# Side-chain changes in a minibinder against a *Thermopolyspora flexuosa* protein

The target was the luciferase domain-containing protein from *Thermopolyspora flexuosa*.

Target sequence: MATPIRSPRNRMAPYVEQAIANLREWPDVRMREAGEDEVVFTAGGTPVVRLTRDGLAALHLTRPVIERLSGSLCASGLFLSLAEEGWVAMRVQTAADFDLLLALVSLAIKANM

Starting binder sequence: MKILEKLEKAFEAAEKKPNEETYERLIDIFEKYIQKYNSSNVKLVFEIFEEIFIDTKDKKEKKEFIQRFKYLIQLIV

The two are predicted to dock like this:
């Protein structure tokens, strides 16, 4: 039985909490709590993603990567702003947002190696 | 629909036989899908994939990235 069974009464965890649970298992990153509402993951001591419990994620893509991807980042409509140099911010509201977030963390890790 | 099946099979082939031939075919089909459907979300995913894949030399890491992107594509299309 490989097919998932959908339960109508299961409570869905917030996608940010799912992301935290997933990223804790990644060998390339270390988790740090930053206050009561924020979690930061670092790669080699460098912050690569910041997650807030209200569903925001900030990703350290670096300026060169953002410049190369800027057209697609803007066209997607998923990103709130480039609030800091080298960082992008997105709201994590859907399963697709969650999987995109994980892909972007992989990119942030590579960009900061 | 037919091009999506080709894309999924190209991911599976690259997963099973990780070499330059399967990777080049995957990229070719990925690009054709984007051109046919003009999907900005799939285009973003492809560009993220290219950024990661080009800089990844380890075959084990490449295989893991292929598996992740196969799943991501299935969710957004």
């Amino acid at each position: 039985m490989a097919t998932p069974i959908r339960s109508p009464r299961n409570r869905m965890a917030p996608y940010v909490e799912q992301a935290i649970a997933n990223l804790r298992e990644w060998p390339d990153v270390r988790m740090r709590e930053a206050g009561e509402d924020e979690v930061v993951f670092t790669a080699g001591g460098t912050p690569v993603v910041r997650l807030t419990r209200d569903g925001l994620a900030a990703l350290h893509l670096t300026r060169p990567v953002i410049e190369r991807l800027s057209g697609s980042l803007c066209a997607s409509g998923l990103f709130l702003s480039l609030a800091e140099e080298g960082w992008v911010a997105m709201r994590v509201q859907t399963a697709a947002d969650f999987d995109l977030l994980l892909a972007l963390v992989s990119l942030a890790i590579k960009a900061n190696m | 629909m037919k091009i999506l099946e080709k894309l999924e099979k190209a991911f599976e082939a690259a997963e099973k036989k990780p070499n330059e031939e399967t990777y080049e075919r995957l990229i070719d089909i990925f690009e054709k899908y984007i051109q046919k459907y003009n999907s900005s979300n799939v285009k973003l995913v492809f560009e993220i994939f290219e950024e990661i894949f080009i800089d990844t030399k380890d075959k084990k890491e490449k295989k893991e990235f292929i598996q992740r992107f196969k799943y991501l594509i299935q969710l957004i299309v």

All structures and effects on binding described here were computed, so they are plausible estimates and not measurements.

## Step 1. Y71R and L75S

Changing Y71R and L75S together, in the binder's fourth helix, left computed binding essentially level. Both original residues rested against target D99. The arginine kept that contact without forming a salt bridge, while the smaller serine only grazed target A96 and D99. The starting sequence remained the working design.

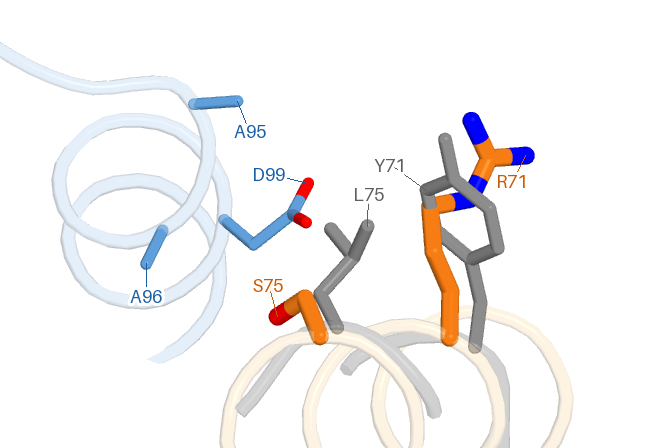
Y71R and L75S, with old side chains in gray, new ones in orange, and target A95, A96 and D99 in blue. These views use one predicted model apiece and draw its polar contacts as dashes; the text counts only contacts that most of the models share.

## Step 2. E51Q

E51Q, in the third helix, was predicted to diminish binding sharply. The glutamate had formed a salt bridge with target R68 and lain against target L107, whereas the variant could not be placed reliably on the target. Glutamine is similar in size but neutral, which suggests that the negative charge mattered. The binder kept E51.

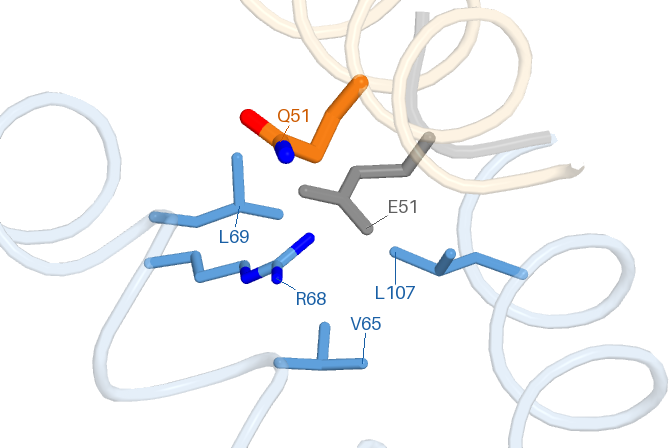
E51Q beside target V65, R68, L69 and L107.

## Step 3. I52E

With I52E, computed binding went far down, and the change was discarded. The isoleucine, in the third helix, had sat against target S106 and L107. No dependable arrangement emerged for the variant, but burying a carboxylate beside a leucine would probably be costly, since the charge must shed water to fit there.

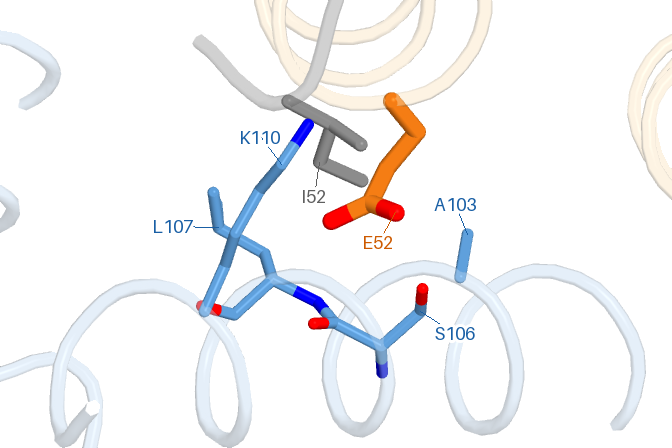
I52E with target A103, S106, L107 and K110.

## Step 4. I48L and F65M

The pair I48L and F65M was predicted to diminish binding and was not kept. Binder I48 had touched target A103, L104 and L107, while binder F65 lay against target S106 and K110. Both replacements were still hydrophobic, so a poorer match of shape is a reasonable inference. The variant's placement was uncertain, however, and neither change was tested alone.

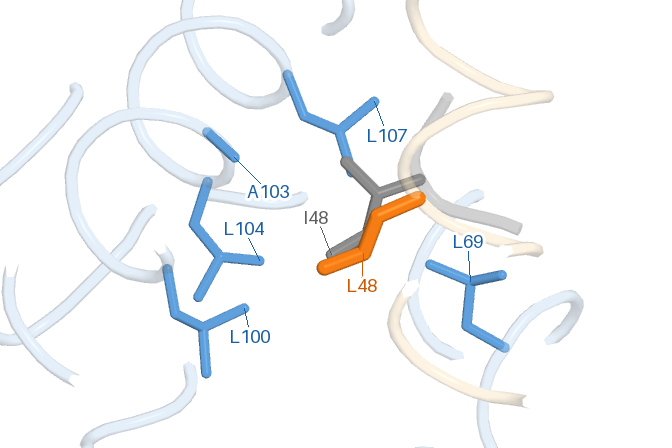
I48L among target L69, L100, A103, L104 and L107.

## Step 5. S40G and E47P

Computed binding went down with S40G and E47P, both in the third helix. The serine had contacted target A75, and the glutamate had touched target L69 and hydrogen-bonded to target S72. Glycine makes a helix more flexible and proline interrupts its backbone hydrogen bonds, so either might have unsettled this stretch. No trustworthy complex was available to confirm that, and both changes were dropped.

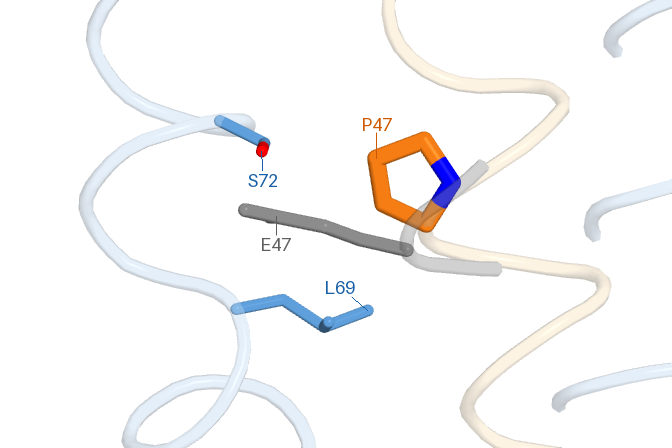
E47P next to target L69 and S72.

## Step 6. L44Q

L44Q sent computed binding steeply down. The leucine had reached from the third helix to target S72, L73 and F79, a largely nonpolar patch. A polar amide presumably suited that surface poorly, although the variant's position on the target was unresolved. The working design retained L44.

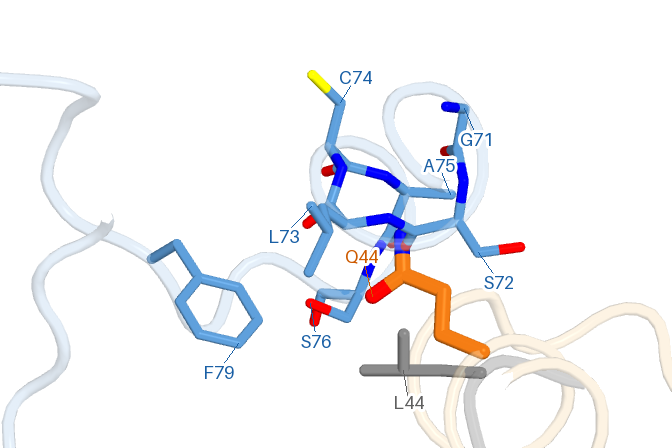
L44Q, laid onto the earlier design's pose, with target residues including S72, L73 and F79.

## Step 7. R68H and Y71K

The binder changes R68H and Y71K were predicted to boost binding, and the variant became the working design. Binder R68 had leaned on target W26. The histidine instead fitted against target D99, L102 and A103 and hydrogen-bonded to the backbone of D99.

One turn along the fourth helix, the lysine preserved the tyrosine's contact with target D99 and added a salt bridge, which the arginine in step 1 had not made. Engaging both the backbone and the side chain of this aspartate may explain the gain, though the step did not separate the two contributions.

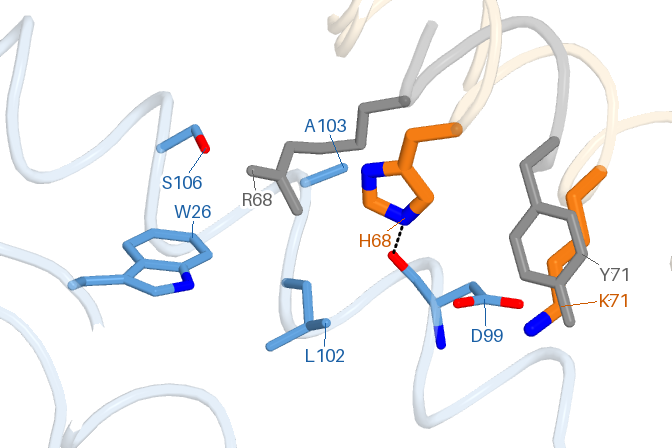
Binder R68H and Y71K with target W26, D99, L102, A103 and S106.

## Step 8. E47N, E61L, K71E and L72M

Combining E47N, E61L, K71E and L72M drove computed binding far down, and none was retained. Binder N47 still hydrogen-bonded to target S72 but no longer touched L69. Binder L61 lay against target K110, and M72 kept the leucine's contacts with target D99 and L100.

K71E replaced the salt bridge to target D99 with a like charge that scarcely reached it. Elsewhere, binder H68 lost its hydrogen bond to target D99 and its contact with A103, and binder T56 lost a hydrogen bond to target K110. The charge reversal was a likely contributor, but its share could not be isolated.

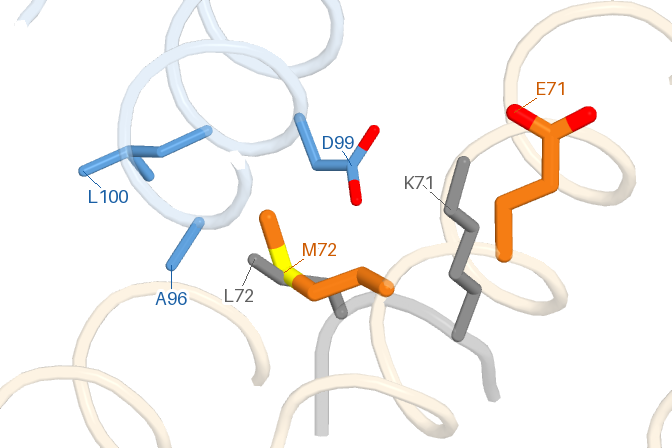
K71E and L72M near target A96, D99 and L100.

## Step 9. N41S and H68T

N41S with H68T was predicted to diminish binding greatly, so the working design stood. Binder N41 had only brushed target S76 and L78, and serine made no lasting contact. Threonine gave up much more, losing the histidine's hydrogen bond to target D99 and its fit against L102 and A103. The short, branched side chain probably could not span the gap, although N41S may also have contributed.

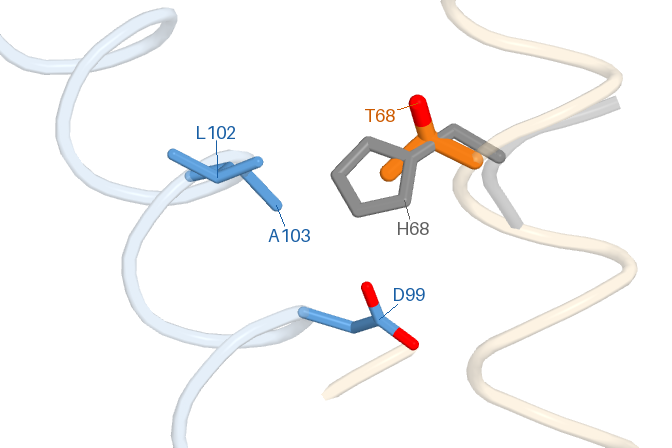
H68T facing target D99, L102 and A103.

## Step 10. K71A

On its own, K71A brought computed binding down sharply and was rejected. Alanine lost the salt bridge to target D99 and had no stable partner. The third helix's contacts also shifted: binder S40 and N41 gained hydrogen bonds to target S76, and binder L44 exchanged target F79 for L100. These additions evidently did not compensate, which supports an important role for the lysine's charge pair.

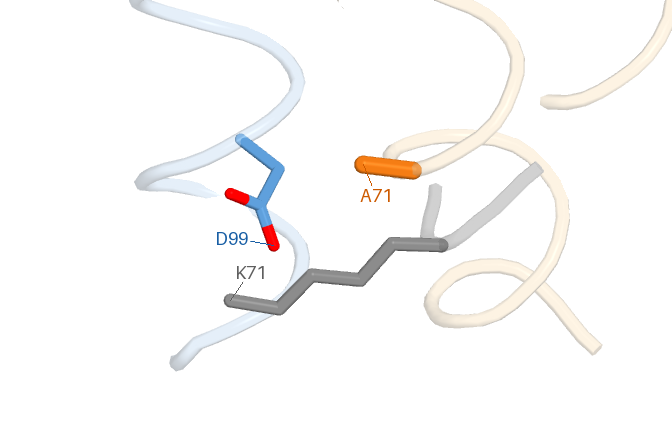
K71A opposite target D99.

## Step 11. I52L

Computed binding went up with I52L, which was carried forward. Leucine kept the isoleucine's contacts with target S106 and L107 but not the one with K110, and binder H68 ceased to touch target A103. The contacts therefore did not explain the gain. Leucine favors helices more than isoleucine does and, unlike the glutamate of step 3, keeps the site nonpolar, which may have helped.

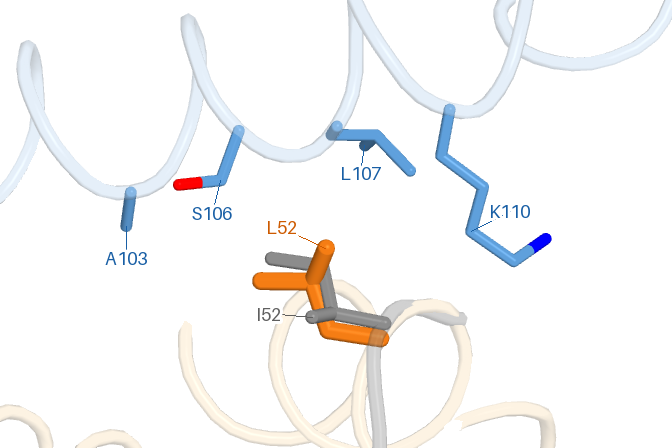
I52L alongside target A103, S106, L107 and K110.

## Step 12. N41F and K71A

When N41F accompanied K71A, computed binding again went far down, and the pair was set aside. The phenylalanine reached target L78 and L100, a hydrophobic contact the asparagine had lacked, and binder E61 gained a salt bridge to target K110. Alanine, however, removed the salt bridge to target D99. Given step 10, that loss plausibly outweighed the additions.

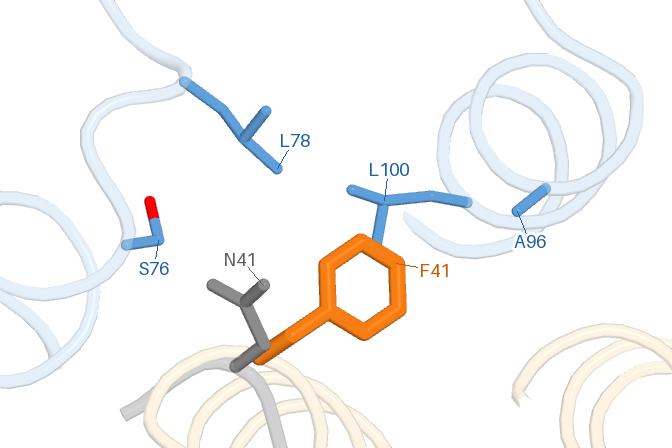
N41F with target S76, L78, A96 and L100.

## Step 13. E47D, F49M, I54K and L75Q

Together, E47D, F49M, I54K and L75Q were predicted to boost binding, and all four entered the working design. Binder L75 had rested on target A95 and A96, whereas glutamine contacted A96 and D99 and hydrogen-bonded to the latter. Binder D47 preserved the contact with target L69 and the hydrogen bond to S72.

Binder position 49 had no persistent target contact before or after, and K54 brought a positive charge near target R68, normally an unfavorable pairing. Elsewhere, binder E61 gained a salt bridge to target K110, and binder F65 a contact with target S106. The new polar interactions offer a possible explanation, but no single change could be credited.

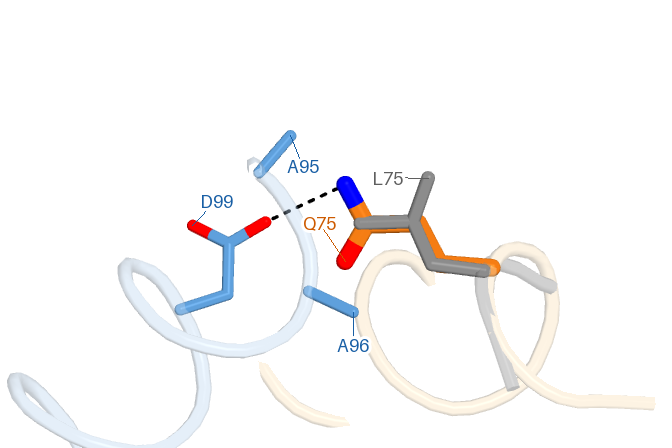
L75Q beside target A95, A96 and D99.

## Step 14. L52N, D55Q, T56L and H68V

The set L52N, D55Q, T56L and H68V was predicted to diminish binding severely and was not adopted. The variant had no reliable placement, leaving only the old contacts to interpret. Binder D55 and T56 had merely skimmed target K110. The likelier causes were a polar asparagine facing target L107 and a valine unable to replace the histidine's hydrogen bond to target D99, echoing steps 3 and 9.

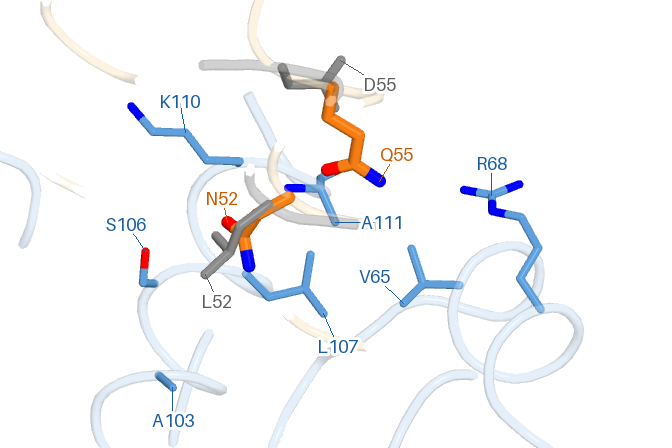
L52N and D55Q with target residues including R68, S106, L107 and K110.

## Step 15. L26A and N41F

Computed binding went down steeply with L26A and N41F, and neither was kept. The phenylalanine met target L78, and binder T56 gained a hydrogen bond to target K110. However, binder S40 lost its hydrogen bond to the backbone of target A75, while binder F65 and K71 lost their packing against target K110 and D99, respectively.

Position 26, in the binder's second helix, did not steadily engage the target with either side chain. Shortening it may have weakened the binder's own fold, although the bulky phenylalanine could also have been responsible.

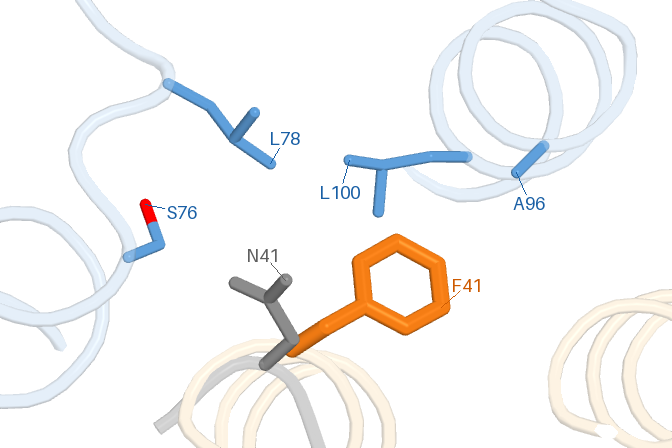
N41F near target S76, L78, A96 and L100.

## Step 16. E61D

E61D, in the fourth helix, was predicted to diminish binding, so the glutamate stayed. Aspartate has the same charge but is one methylene shorter, and the salt bridge to target K110 disappeared, as did binder F65's contact with that lysine. The backbones of binder E51 and L52 gained hydrogen bonds to K110, and binder I48 touched target A103, apparently without making up the loss. Reach thus seemed to matter here.

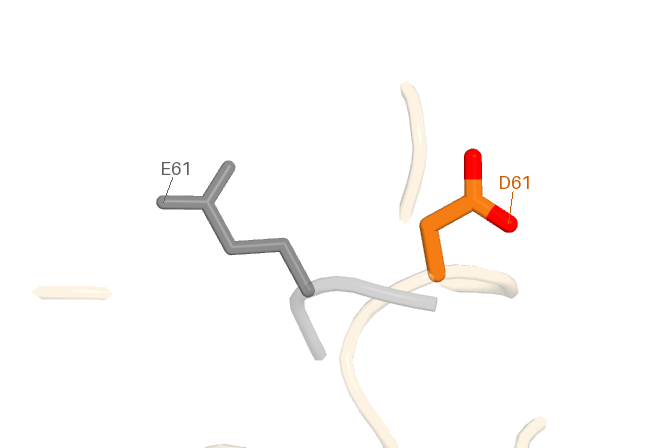
E61D, with the old binder laid onto the new pose and no target residue near enough to draw.

## Step 17. F69Y

With F69Y, computed binding went far down, and the working design was left as it was. Both rings lay against target A103, but the variant lost binder E61's salt bridge to target K110 and binder F65's contacts with target S106 and K110. That lysine engaged binder L52 instead. The added hydroxyl may have been hard to accommodate in a nonpolar site, disturbing neighboring turns of the fourth helix.

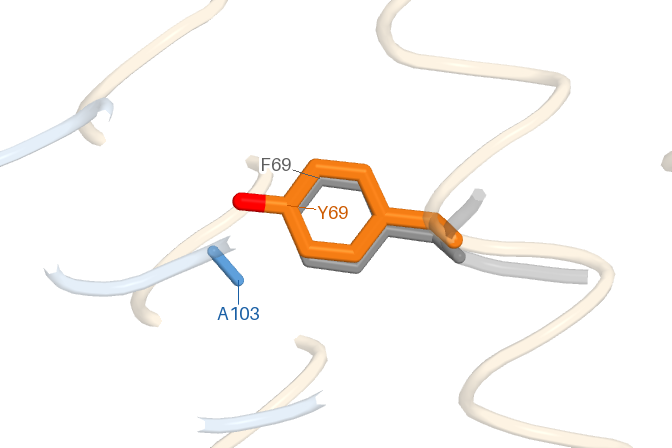
F69Y against target A103.

## The resulting design

The best design was the one reached in step 13, carrying E47D, F49M, I52L, I54K, R68H, Y71K and L75Q. Its computed binding was far above that of the starting binder, and its interface was predicted with confidence.

Final sequence: MKILEKLEKAFEAAEKKPNEETYERLIDIFEKYIQKYNSSNVKLVFDIMEELFKDTKDKKEKKEFIQHFKKLIQQIV

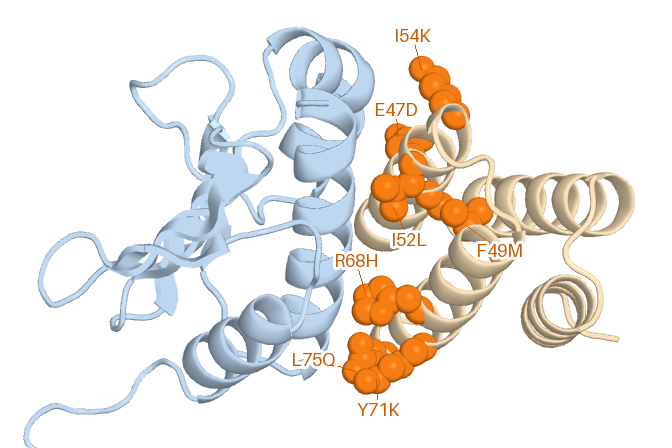
The whole final complex, with the target in pale blue, the binder in pale orange, and side chains that differ from the start as orange spheres.

## What the predictions favor

On the binder's third helix, the predictions favored nonpolar side chains: L44 against target L73, F79 and L100, I48 against target L104, and leucine over isoleucine at 52, against target S106 and L107. Polar contacts flanked them, with binder E51 paired to target R68, and binder S40 and D47 hydrogen-bonded to target A75 and S72, respectively.

On the fourth helix, they favored surrounding target D99 with H68, K71, L72 and Q75, the lysine having the most direct support. Binder F69 suited target A103, while binder F65 and a full-length glutamate at 61 held target K110.

The predictions argued against polar side chains at binder positions 44 and 52, loss of charge at 51 or 71, a shorter acid at 61, and tyrosine at 69. Less certainly, because these came only in combinations, they also disfavored short branched residues at 68, helix breakers in the third helix, and trimming L26.